Shaping a minibinder against FlbT

The site on FlbT poses a mixed chemical problem. It is largely helical, and its aromatic and aliphatic side chains lie among charged and polar ones. A binder has to cover the oily groups while leaving the polar groups either a partner or access to water. FlbT is a flagellar biosynthesis repressor, here from Azospirillaceae, and the sequence used may be a single domain of it.

Target sequence: MAPEERIVVNGALIQADGRCTLIFLNNVSFLTEKHIMPPQAASTPARRIYFMIQNSYMATDQERPPLLTTLESFIDDFFQATTIDAIKETLESIRQLVARGEYYQALKLADAVMKHEDRFLSQPSWQDSRKA

Starting binder, a 79-residue minibinder: SAEDARTFAELYNKAYEEPYEELGGKLTPKQKKDVEAYSERRGKQILGPMKFKKTMKKLGEALGENSVMGRIFLEYANN

Folding the sequences together gives this model.
């Protein structure tokens, strides 16, 4: 690991105090530095869902209940905003994974929704209609 | 701003067809029209940074006195 690099291992946030090497001797759930979202980056509906799942994953048992309540609210808002059945199904899958405490798998689905959202935000086809 | 919300709603509606197709589905013309209208109204609510900051403030307060996560949320909400 590079100095000051952060990772999440089985929900524990770990930061390197200097150059180090970690060897995992059994299976772990692993979230790399670039996938740890700060609150400033949670600027879209899908990113806000990802952010709340991430925080619930890293939370202590005492911290987790209010985070889960907020996450449910963000999922509900997005579910009501879309009429796309496949997106609704993905949001329901996220909801069920979170209810089972399977936060890493829920993050993978939220990341997929973010990637589709980014295509929408980064390729504004309305710019082509204004080129005339 | 209202202009930004309209732009997002238009882009949001168009992008939902692509994710739906990748997940094995496709919007009908009626569904696209309904998604555009609904998403414009809801996009303003979803994209409200003041509402998100208010939520982060409430979470920071609820997480309690010694939560590192709670302090991060309060710092974001207050700056």
């Amino acid at each position: 690991m590079a100095p000051e690099e952060r990772i999440v291992v089985n929900g524990a946030l770990i930061q390197a105090d200097g150059r180090c090497t970690l060897i995992f001797l059994n299976n772990v759930s692993f979230l790399t530095e670039k996938h740890i979202m700060p609150p400033q980056a949670a600027s879209t509906p899908a990113r806000r869902i990802y952010f709340m799942i991430q925080n619930s994953y890293m939370a202590t048992d005492q911290e987790r209940p209010p985070l889960l309540t907020t996450l449910e609210s963000f999922i509900d808002d997005f579910f009501q905003a879309t009429t796309i059945d496949a997106i609704k199904e993905t949001l329901e899958s996220i909801r069920q994974l979170v209810a089972r405490g399977e936060y890493y798998q829920a993050l993978k689905l939220a990341d997929a929704v973010m990637k589709h959202e980014d295509r929408f935000l980064s390729q504004p086809s309305w710019q082509d209609s204004r080129k005339a | 701003s209202a202009e930004d919300a309209r732009t997002f709603a238009e882009l949001y509606n168009k992008a939902y067809e692509e994710p739906y197709e990748e997940l094995g589905g496709k919007l009908t013309p009626k569904q696209k029209k309904d998604v555009e209208a609904y998403s414009e109204r809801r996009g303003k609510q979803i994209l409200g940074p003041m509402k998100f900051k208010k939520t982060m403030k409430k979470l920071g307060e609820a997480l309690g006195e010694n939560s590192v996560m709670g302090r991060i949320f309060l710092e974001y909400a207050n700056n």

All structures and outcomes here are computed, and none has been checked by experiment.

At the start, binder helices 2 and 3 make most of the contacts, around target Phe51, Asn55 and Leu67. Each variant is built on the best design so far, called the reference, and compared with it.

1. Against the reference, Phe52 to Tyr is predicted to make a poorer binder. Phe52, in binder helix 2, sits among target Ala42, Arg48, Phe51 and Phe74. With tyrosine there, the complex cannot be modelled reliably. The added hydroxyl may lack room or a hydrogen-bond partner in this mostly nonpolar setting. Phe52 stays.

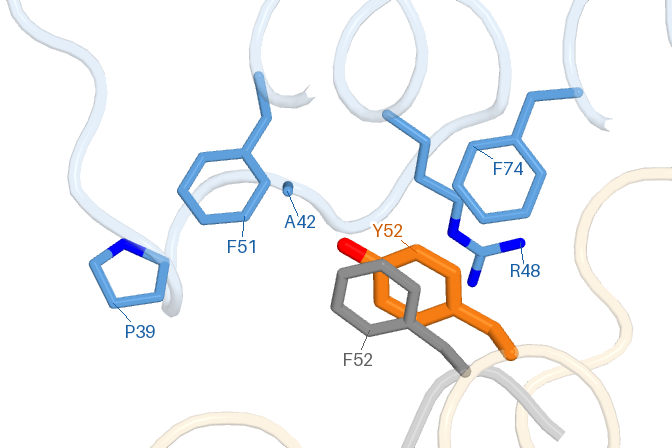
Phe52 to Tyr near target Arg48, Phe51 and Phe74, with the old side chain gray, the new one orange and target residues blue. These views use one predicted model apiece and draw its polar contacts as dashes; the description keeps to bonds found in a majority of the models.

2. With Ala62 to Lys and Met69 to Leu, predicted binding comes out stronger than for the reference. In helix 2, alanine only grazes target Pro66, whereas the longer lysine rests against it. In helix 3, leucine keeps methionine's contacts with target Asn55, Met58 and Ala59 but gives up Leu67, and the binder shifts position. Better coverage of Pro66 or a less flexible side chain at 69 could help, but the effects cannot be separated. Both mutations enter the reference.

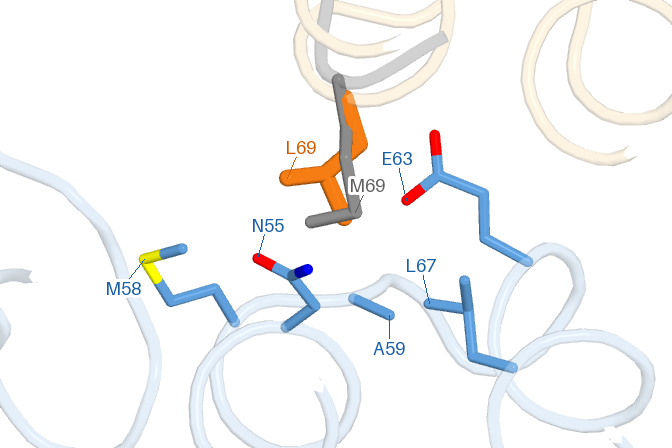
Met69 to Leu near target Asn55, Met58, Ala59 and Leu67.

3. Note that Leu63 to Lys is expected to weaken the complex greatly. Leu63, in binder helix 2, lies against target Glu63, so a positive charge might seem a natural partner. Yet the variant yields no trustworthy binding arrangement. Leucine probably supplies nonpolar packing that a flexible, charged side chain cannot replace, and it is retained.

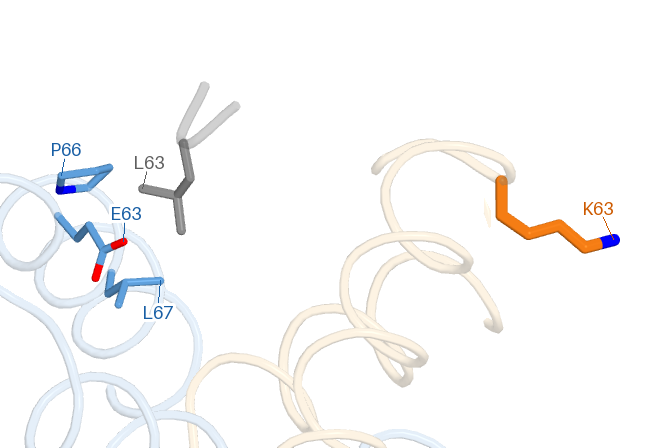
Leu63 to Lys, overlaid on the earlier pose, near target Glu63, Pro66 and Leu67.

4. Predicted binding by the Asp34 to Tyr variant resembles that of the reference. Neither side chain at this helix 2 position makes a lasting contact with the target, although the binder docks differently. An aromatic ring seems to offer little when it has nothing to lie against. The reference keeps Asp34.

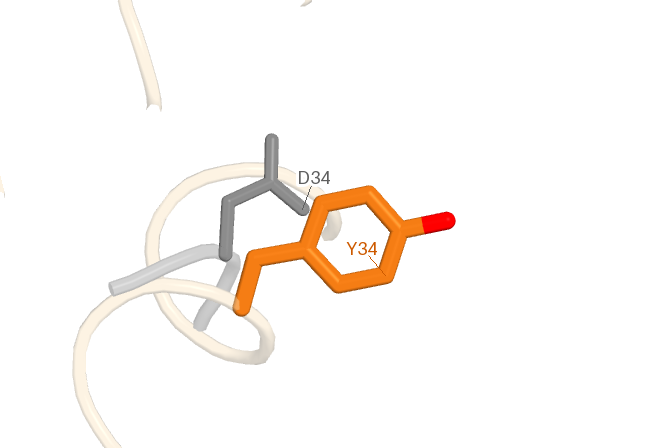
Asp34 to Tyr, with the old binder overlaid on the new pose and no target residue near enough to draw.

5. Against the reference, Pro19 to Ala is predicted to make a better binder. Neither residue holds a steady contact with the target in this comparison, so direct contacts do not explain the gain. Position 19 lies in helix 1, where alanine can donate the backbone hydrogen bond that proline cannot. A more regular helix may underlie the different pose that results. Ala19 is carried forward.

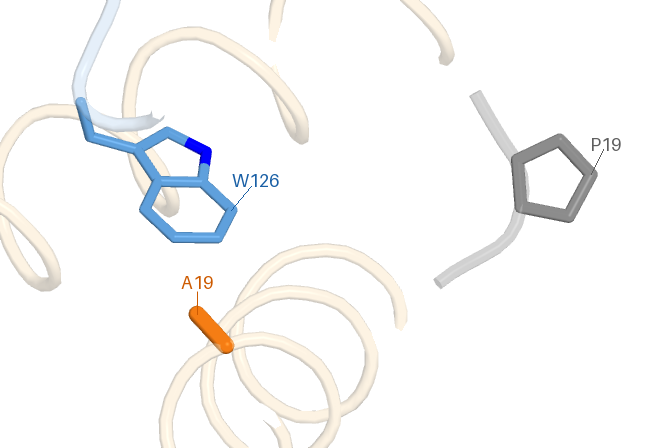
Pro19 to Ala near target Trp126, with the old binder overlaid on the new pose.

6. With Leu59 to Pro, modelled binding comes out far weaker than for the reference. Leu59 reaches from helix 2 into a patch formed by target Met52, Pro66, Leu67 and Thr70. The proline variant has no dependable pose. It probably both vacates this patch and distorts the helix that presents the neighbouring interface residues. Leu59 stays.

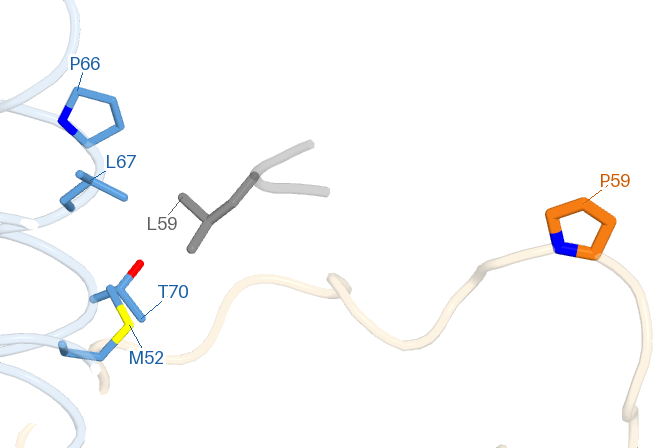
Leu59 to Pro, overlaid on the earlier pose, near target Met52, Pro66, Leu67 and Thr70.

7. Ser67 to Tyr together with Phe73 to Ser is expected to weaken the complex severely. In the reference, Ser67 in the loop between helices 2 and 3 hydrogen-bonds to target Glu63, while Phe73 in helix 3 covers target Phe51, Asn55 and Leu67. The double variant cannot be placed with confidence. Crowding the loop or removing the ring could each be responsible, and neither mutation is kept.

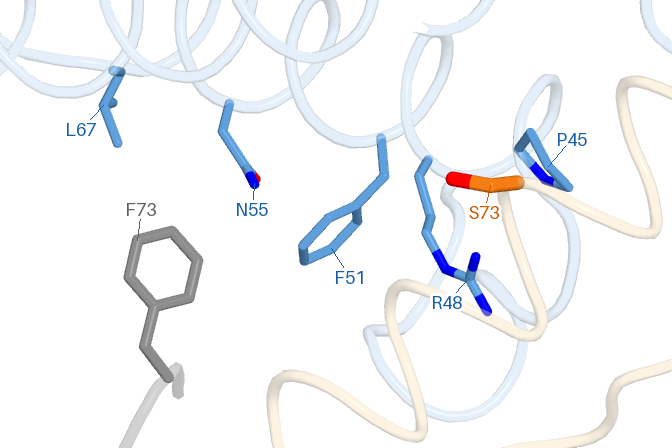
Phe73 to Ser, overlaid on the earlier pose, near target Phe51, Asn55 and Leu67.

8. Binding by the Glu22 to Asp variant is predicted to match that of the reference. Glu22, in helix 1, touches target Arg130 and forms a salt bridge with it. The shorter aspartate loses both interactions at no clear cost, which suggests that this ion pair contributes little, as is common where water competes for the charges. Glu22 remains.

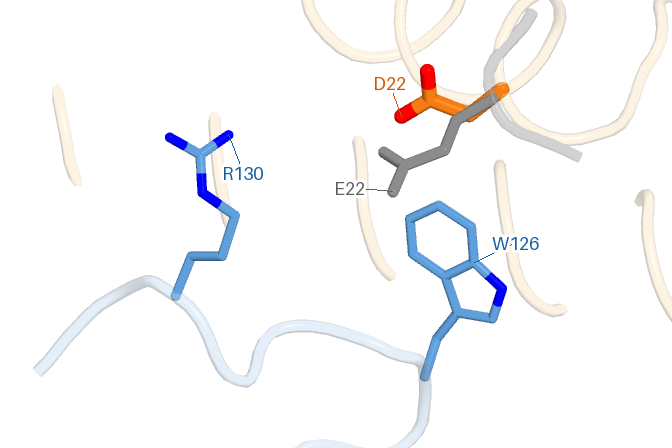
Glu22 to Asp near target Trp126 and Arg130.

9. Against the reference, Phe73 to Glu is predicted to make a much poorer binder. Glutamate hydrogen-bonds to target Asn55, but the ring's packing against Phe51, Asn55 and Leu67 disappears and the binder shifts. The new bond apparently cannot pay for lost nonpolar contact and a charge beside oily groups. This single mutation shows that position 73 is sensitive in its own right, and phenylalanine is retained.

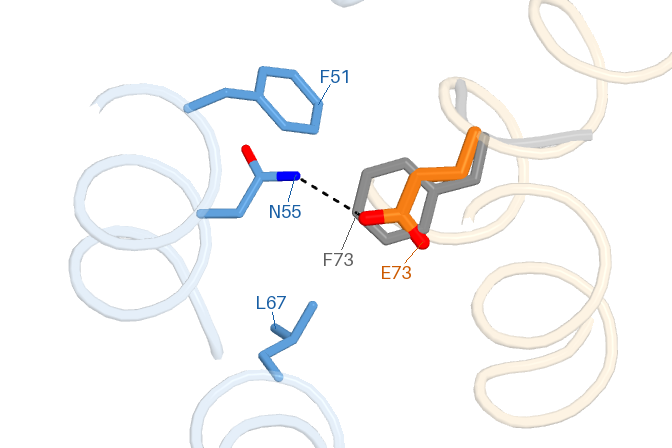
Phe73 to Glu near target Phe51, Asn55 and Leu67.

10. With Asp34 to Pro, computed binding comes out about equal to the reference. Aspartate now brushes target Ser129, and proline brushes Ser129 and Ala132. Such marginal contacts fit the tolerance already seen with tyrosine, and proline seems much less disruptive here than at position 59 of the same helix. The mutation is not adopted.

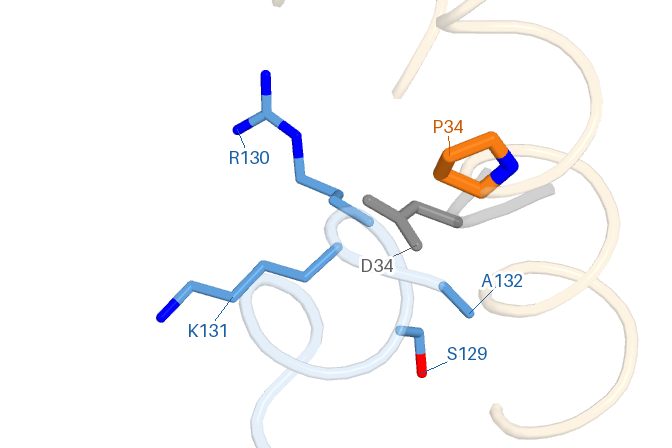
Asp34 to Pro near target Ser129 and Ala132, with the old binder overlaid on the new pose.

11. Note that Leu63 to Tyr with Val68 to Gln is expected to weaken the complex sharply. Tyrosine keeps the contact with target Glu63, hydrogen-bonds to its backbone and also reaches Pro66 and Leu67, while glutamine loses valine's faint contact with target Leu13. As the pose shifts, binder Leu59 loses target Met52 and Leu67, and binder Leu69 trades target Ala59 for Glu63. The larger ring may push its neighbours out of place, though Gln68 could share the blame. Both mutations are dropped.

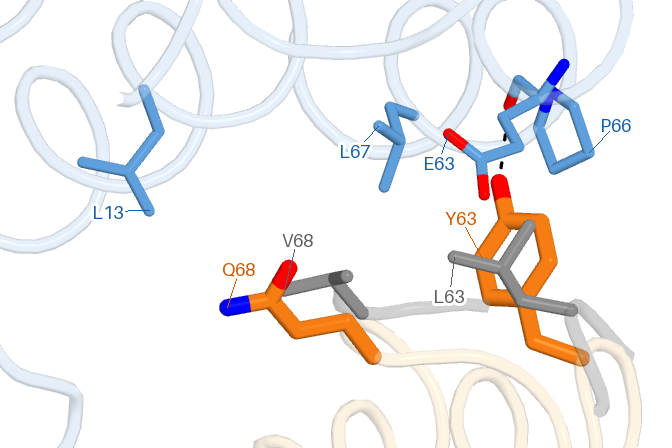
Leu63 to Tyr and Val68 to Gln near target Leu13, Glu63, Pro66 and Leu67.

12. Predicted binding by the Tyr38 to Glu variant trails that of the reference. Neither residue at this helix 2 position touches the target consistently. The binder moves, and its Lys51 gains a salt bridge with target Asp77, so the contacts do not account for the decline. Tyrosine may help support the binder's own fold, and it stays.

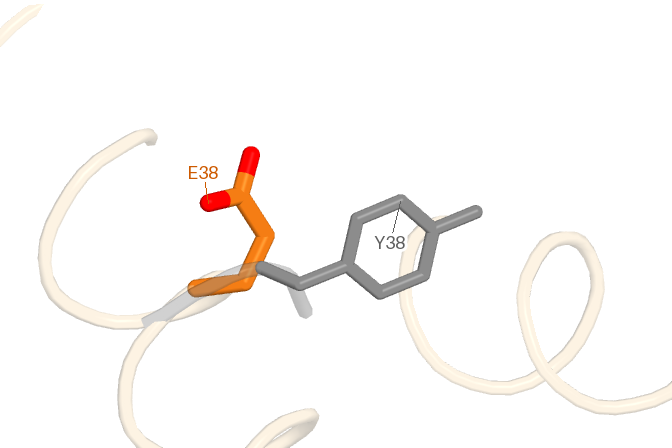
Tyr38 to Glu, with the old binder overlaid on the new pose and no target residue near enough to draw.

13. Against the reference, Pro49 to Gln is predicted to make a better binder. Proline, in helix 2, only skims target Arg48, whereas glutamine hydrogen-bonds to it. Farther away, binder Glu22 and Asp34 gain contact with target Trp126. The neutral amide suits arginine's hydrogen-bond donors, and removing a proline may also steady the helix. Gln49 joins the reference.

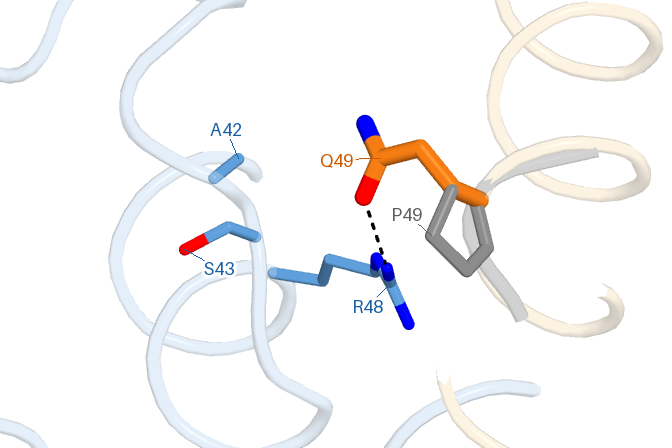
Pro49 to Gln near target Ala42, Ser43 and Arg48.

14. With Glu22 to Phe, predicted binding comes out level with the reference. Both side chains lie against target Trp126 and Arg130, and the salt bridge gives way to a backbone hydrogen bond with Arg130. Binder Asp34 also gains a hydrogen bond to target Ser125, and binder Tyr38 meets target Pro124. As with aspartate, the salt bridge appears dispensable, but the new contacts bring no clear gain. Glu22 is kept.

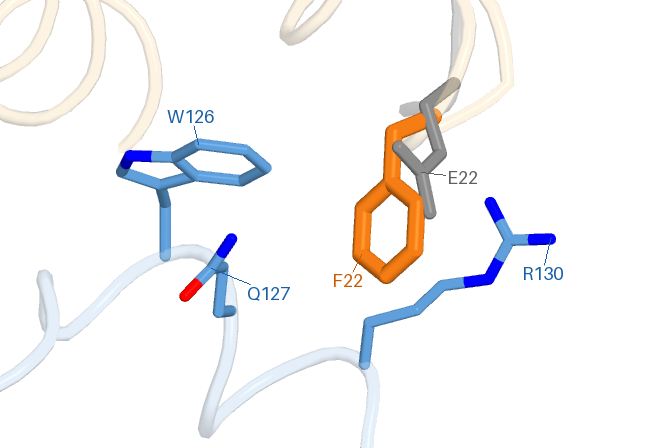
Glu22 to Phe near target Trp126, Gln127 and Arg130.

15. Leu59 to Met combined with Phe73 to Trp is expected to weaken the complex greatly. Methionine still touches target Pro66 and Leu67 but loses Met52 and Thr70. Tryptophan meets the same target residues as phenylalanine: Phe51, Asn55 and Leu67. Both replacements are hydrophobic, so shape is the likely problem, whether from incomplete filling at 59, excess bulk at 73 or both. Neither is carried forward.

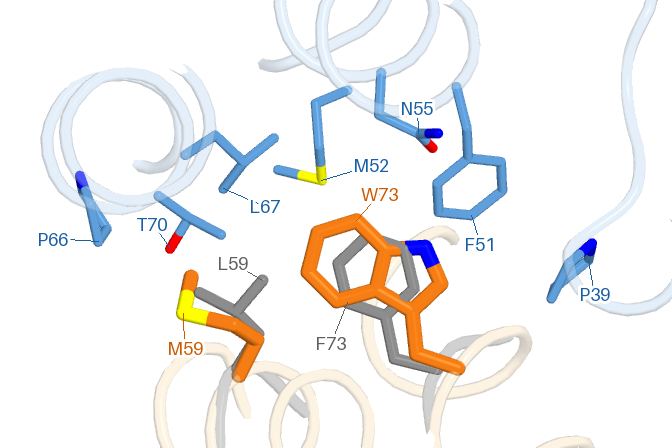
Leu59 to Met and Phe73 to Trp near target Phe51, Met52, Asn55, Pro66, Leu67 and Thr70.

16. Binding by the variant with Phe52 to Met and Leu69 to Arg is predicted to fall behind the reference. Methionine keeps target Arg48, Phe51 and Phe74 but loses Ala42. Arginine retains leucine's contacts, reaches target Leu67, hydrogen-bonds to Asn55 and the Met58 backbone, and forms a salt bridge with Glu63. Elsewhere, binder Thr55 meets target Phe74, while Gln49 loses its bond to Arg48. The new polar bonds may not offset the missing ring, the lost bond or the cost of stripping water from arginine. Neither mutation can be blamed alone, and both are set aside.

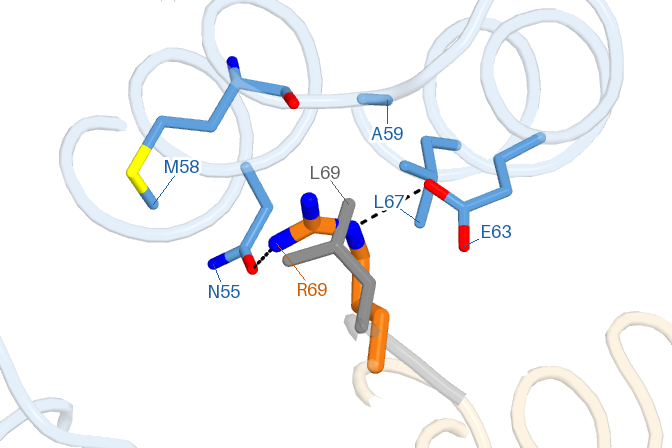
Leu69 to Arg near target Asn55, Met58, Ala59, Glu63 and Leu67.

17. Against the reference, Met56 to Phe is predicted to make a far poorer binder. Met56, in helix 2, rests on target Phe51, and phenylalanine keeps that contact while adding Pro39. The contacts alone do not explain the loss. A rigid ring may crowd a space to which flexible methionine can adapt. Met56 stays.

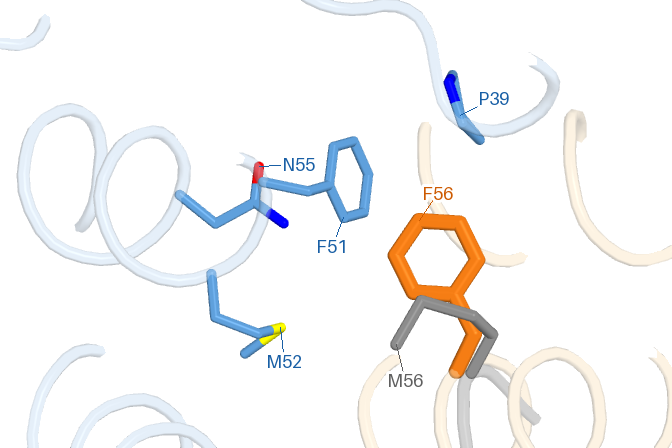
Met56 to Phe near target Pro39 and Phe51.

18. With Ile72 to Leu, modelled binding comes out about the same as for the reference. Both isomers reach from helix 3 to target Pro39, suggesting that this contact accepts either branching pattern. The reference keeps Ile72.

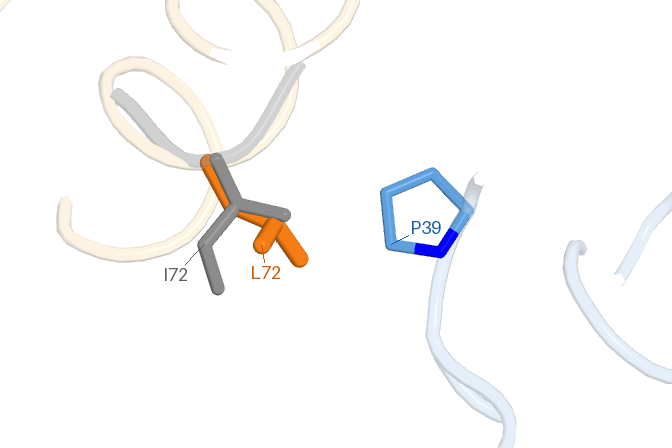
Ile72 to Leu beside target Pro39.

19. Note that Lys30 to Gly is expected to leave the complex about as strong as before. Neither residue at this helix 2 position has a stable target contact. Binder Leu23 loses touch with target Arg130 at no evident cost, consistent with a forgiving edge of the interface. Lys30 remains.

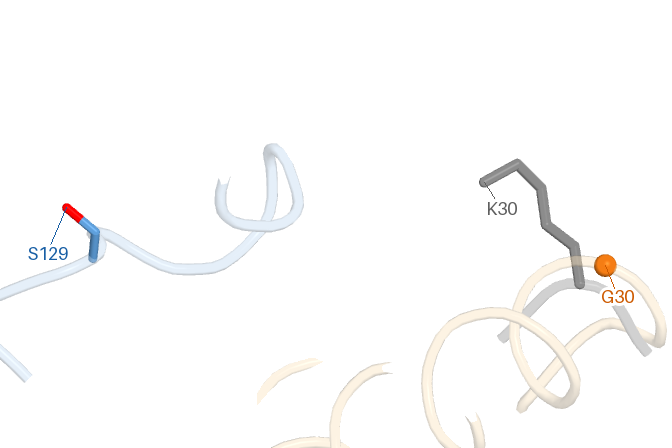
Lys30 to Gly near target Ser129.

The best design is variant 13, which carries Pro19 to Ala, Pro49 to Gln, Ala62 to Lys and Met69 to Leu. It is predicted to bind far better than the starting design, and its interface is modelled with confidence.

Final sequence: SAEDARTFAELYNKAYEEAYEELGGKLTPKQKKDVEAYSERRGKQILGQMKFKKTMKKLGEKLGENSVLGRIFLEYANN

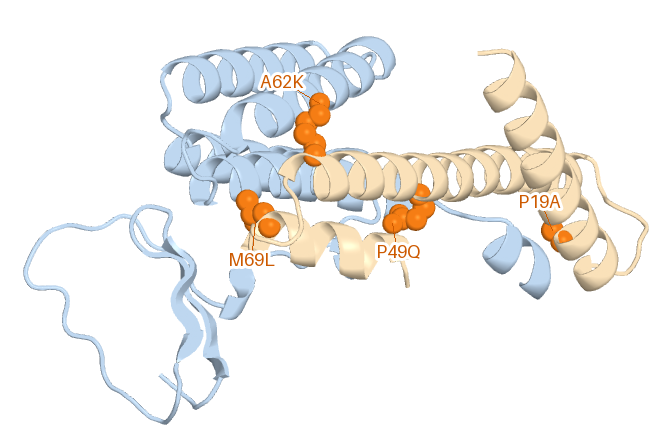
The final complex, with the target pale blue, the binder pale orange and side chains that differ from the start as orange spheres.

The predictions favor a closely fitted nonpolar core on binder helices 2 and 3. They favor phenylalanine at 52 against target Phe51 and Phe74, flexible methionine at 56 on Phe51, leucine at 59 among Met52, Pro66, Leu67 and Thr70, leucine at 63 against Glu63, and phenylalanine at 73 over Phe51, Asn55 and Leu67. Lys62 and Leu69 are favored as a pair, and position 72 accepts isoleucine or leucine.

Around this core, the favored design bonds Gln49 to target Arg48 and Ser67 to target Glu63, and it has no helical proline at 19 or 49. Binder Ala19, Glu22, Leu23, Asp34, Val35 and Tyr38 gather around target Trp126. Positions 22 and 34, like 30, tolerate the replacements tried, while 38 does better with tyrosine than glutamate.

The predictions argue against charge at 63 or 73, proline at 59, a hydroxyl on the ring at 52 and a phenyl ring at 56. An extra hydrogen bond or salt bridge appears worthwhile only when the fit of the core survives.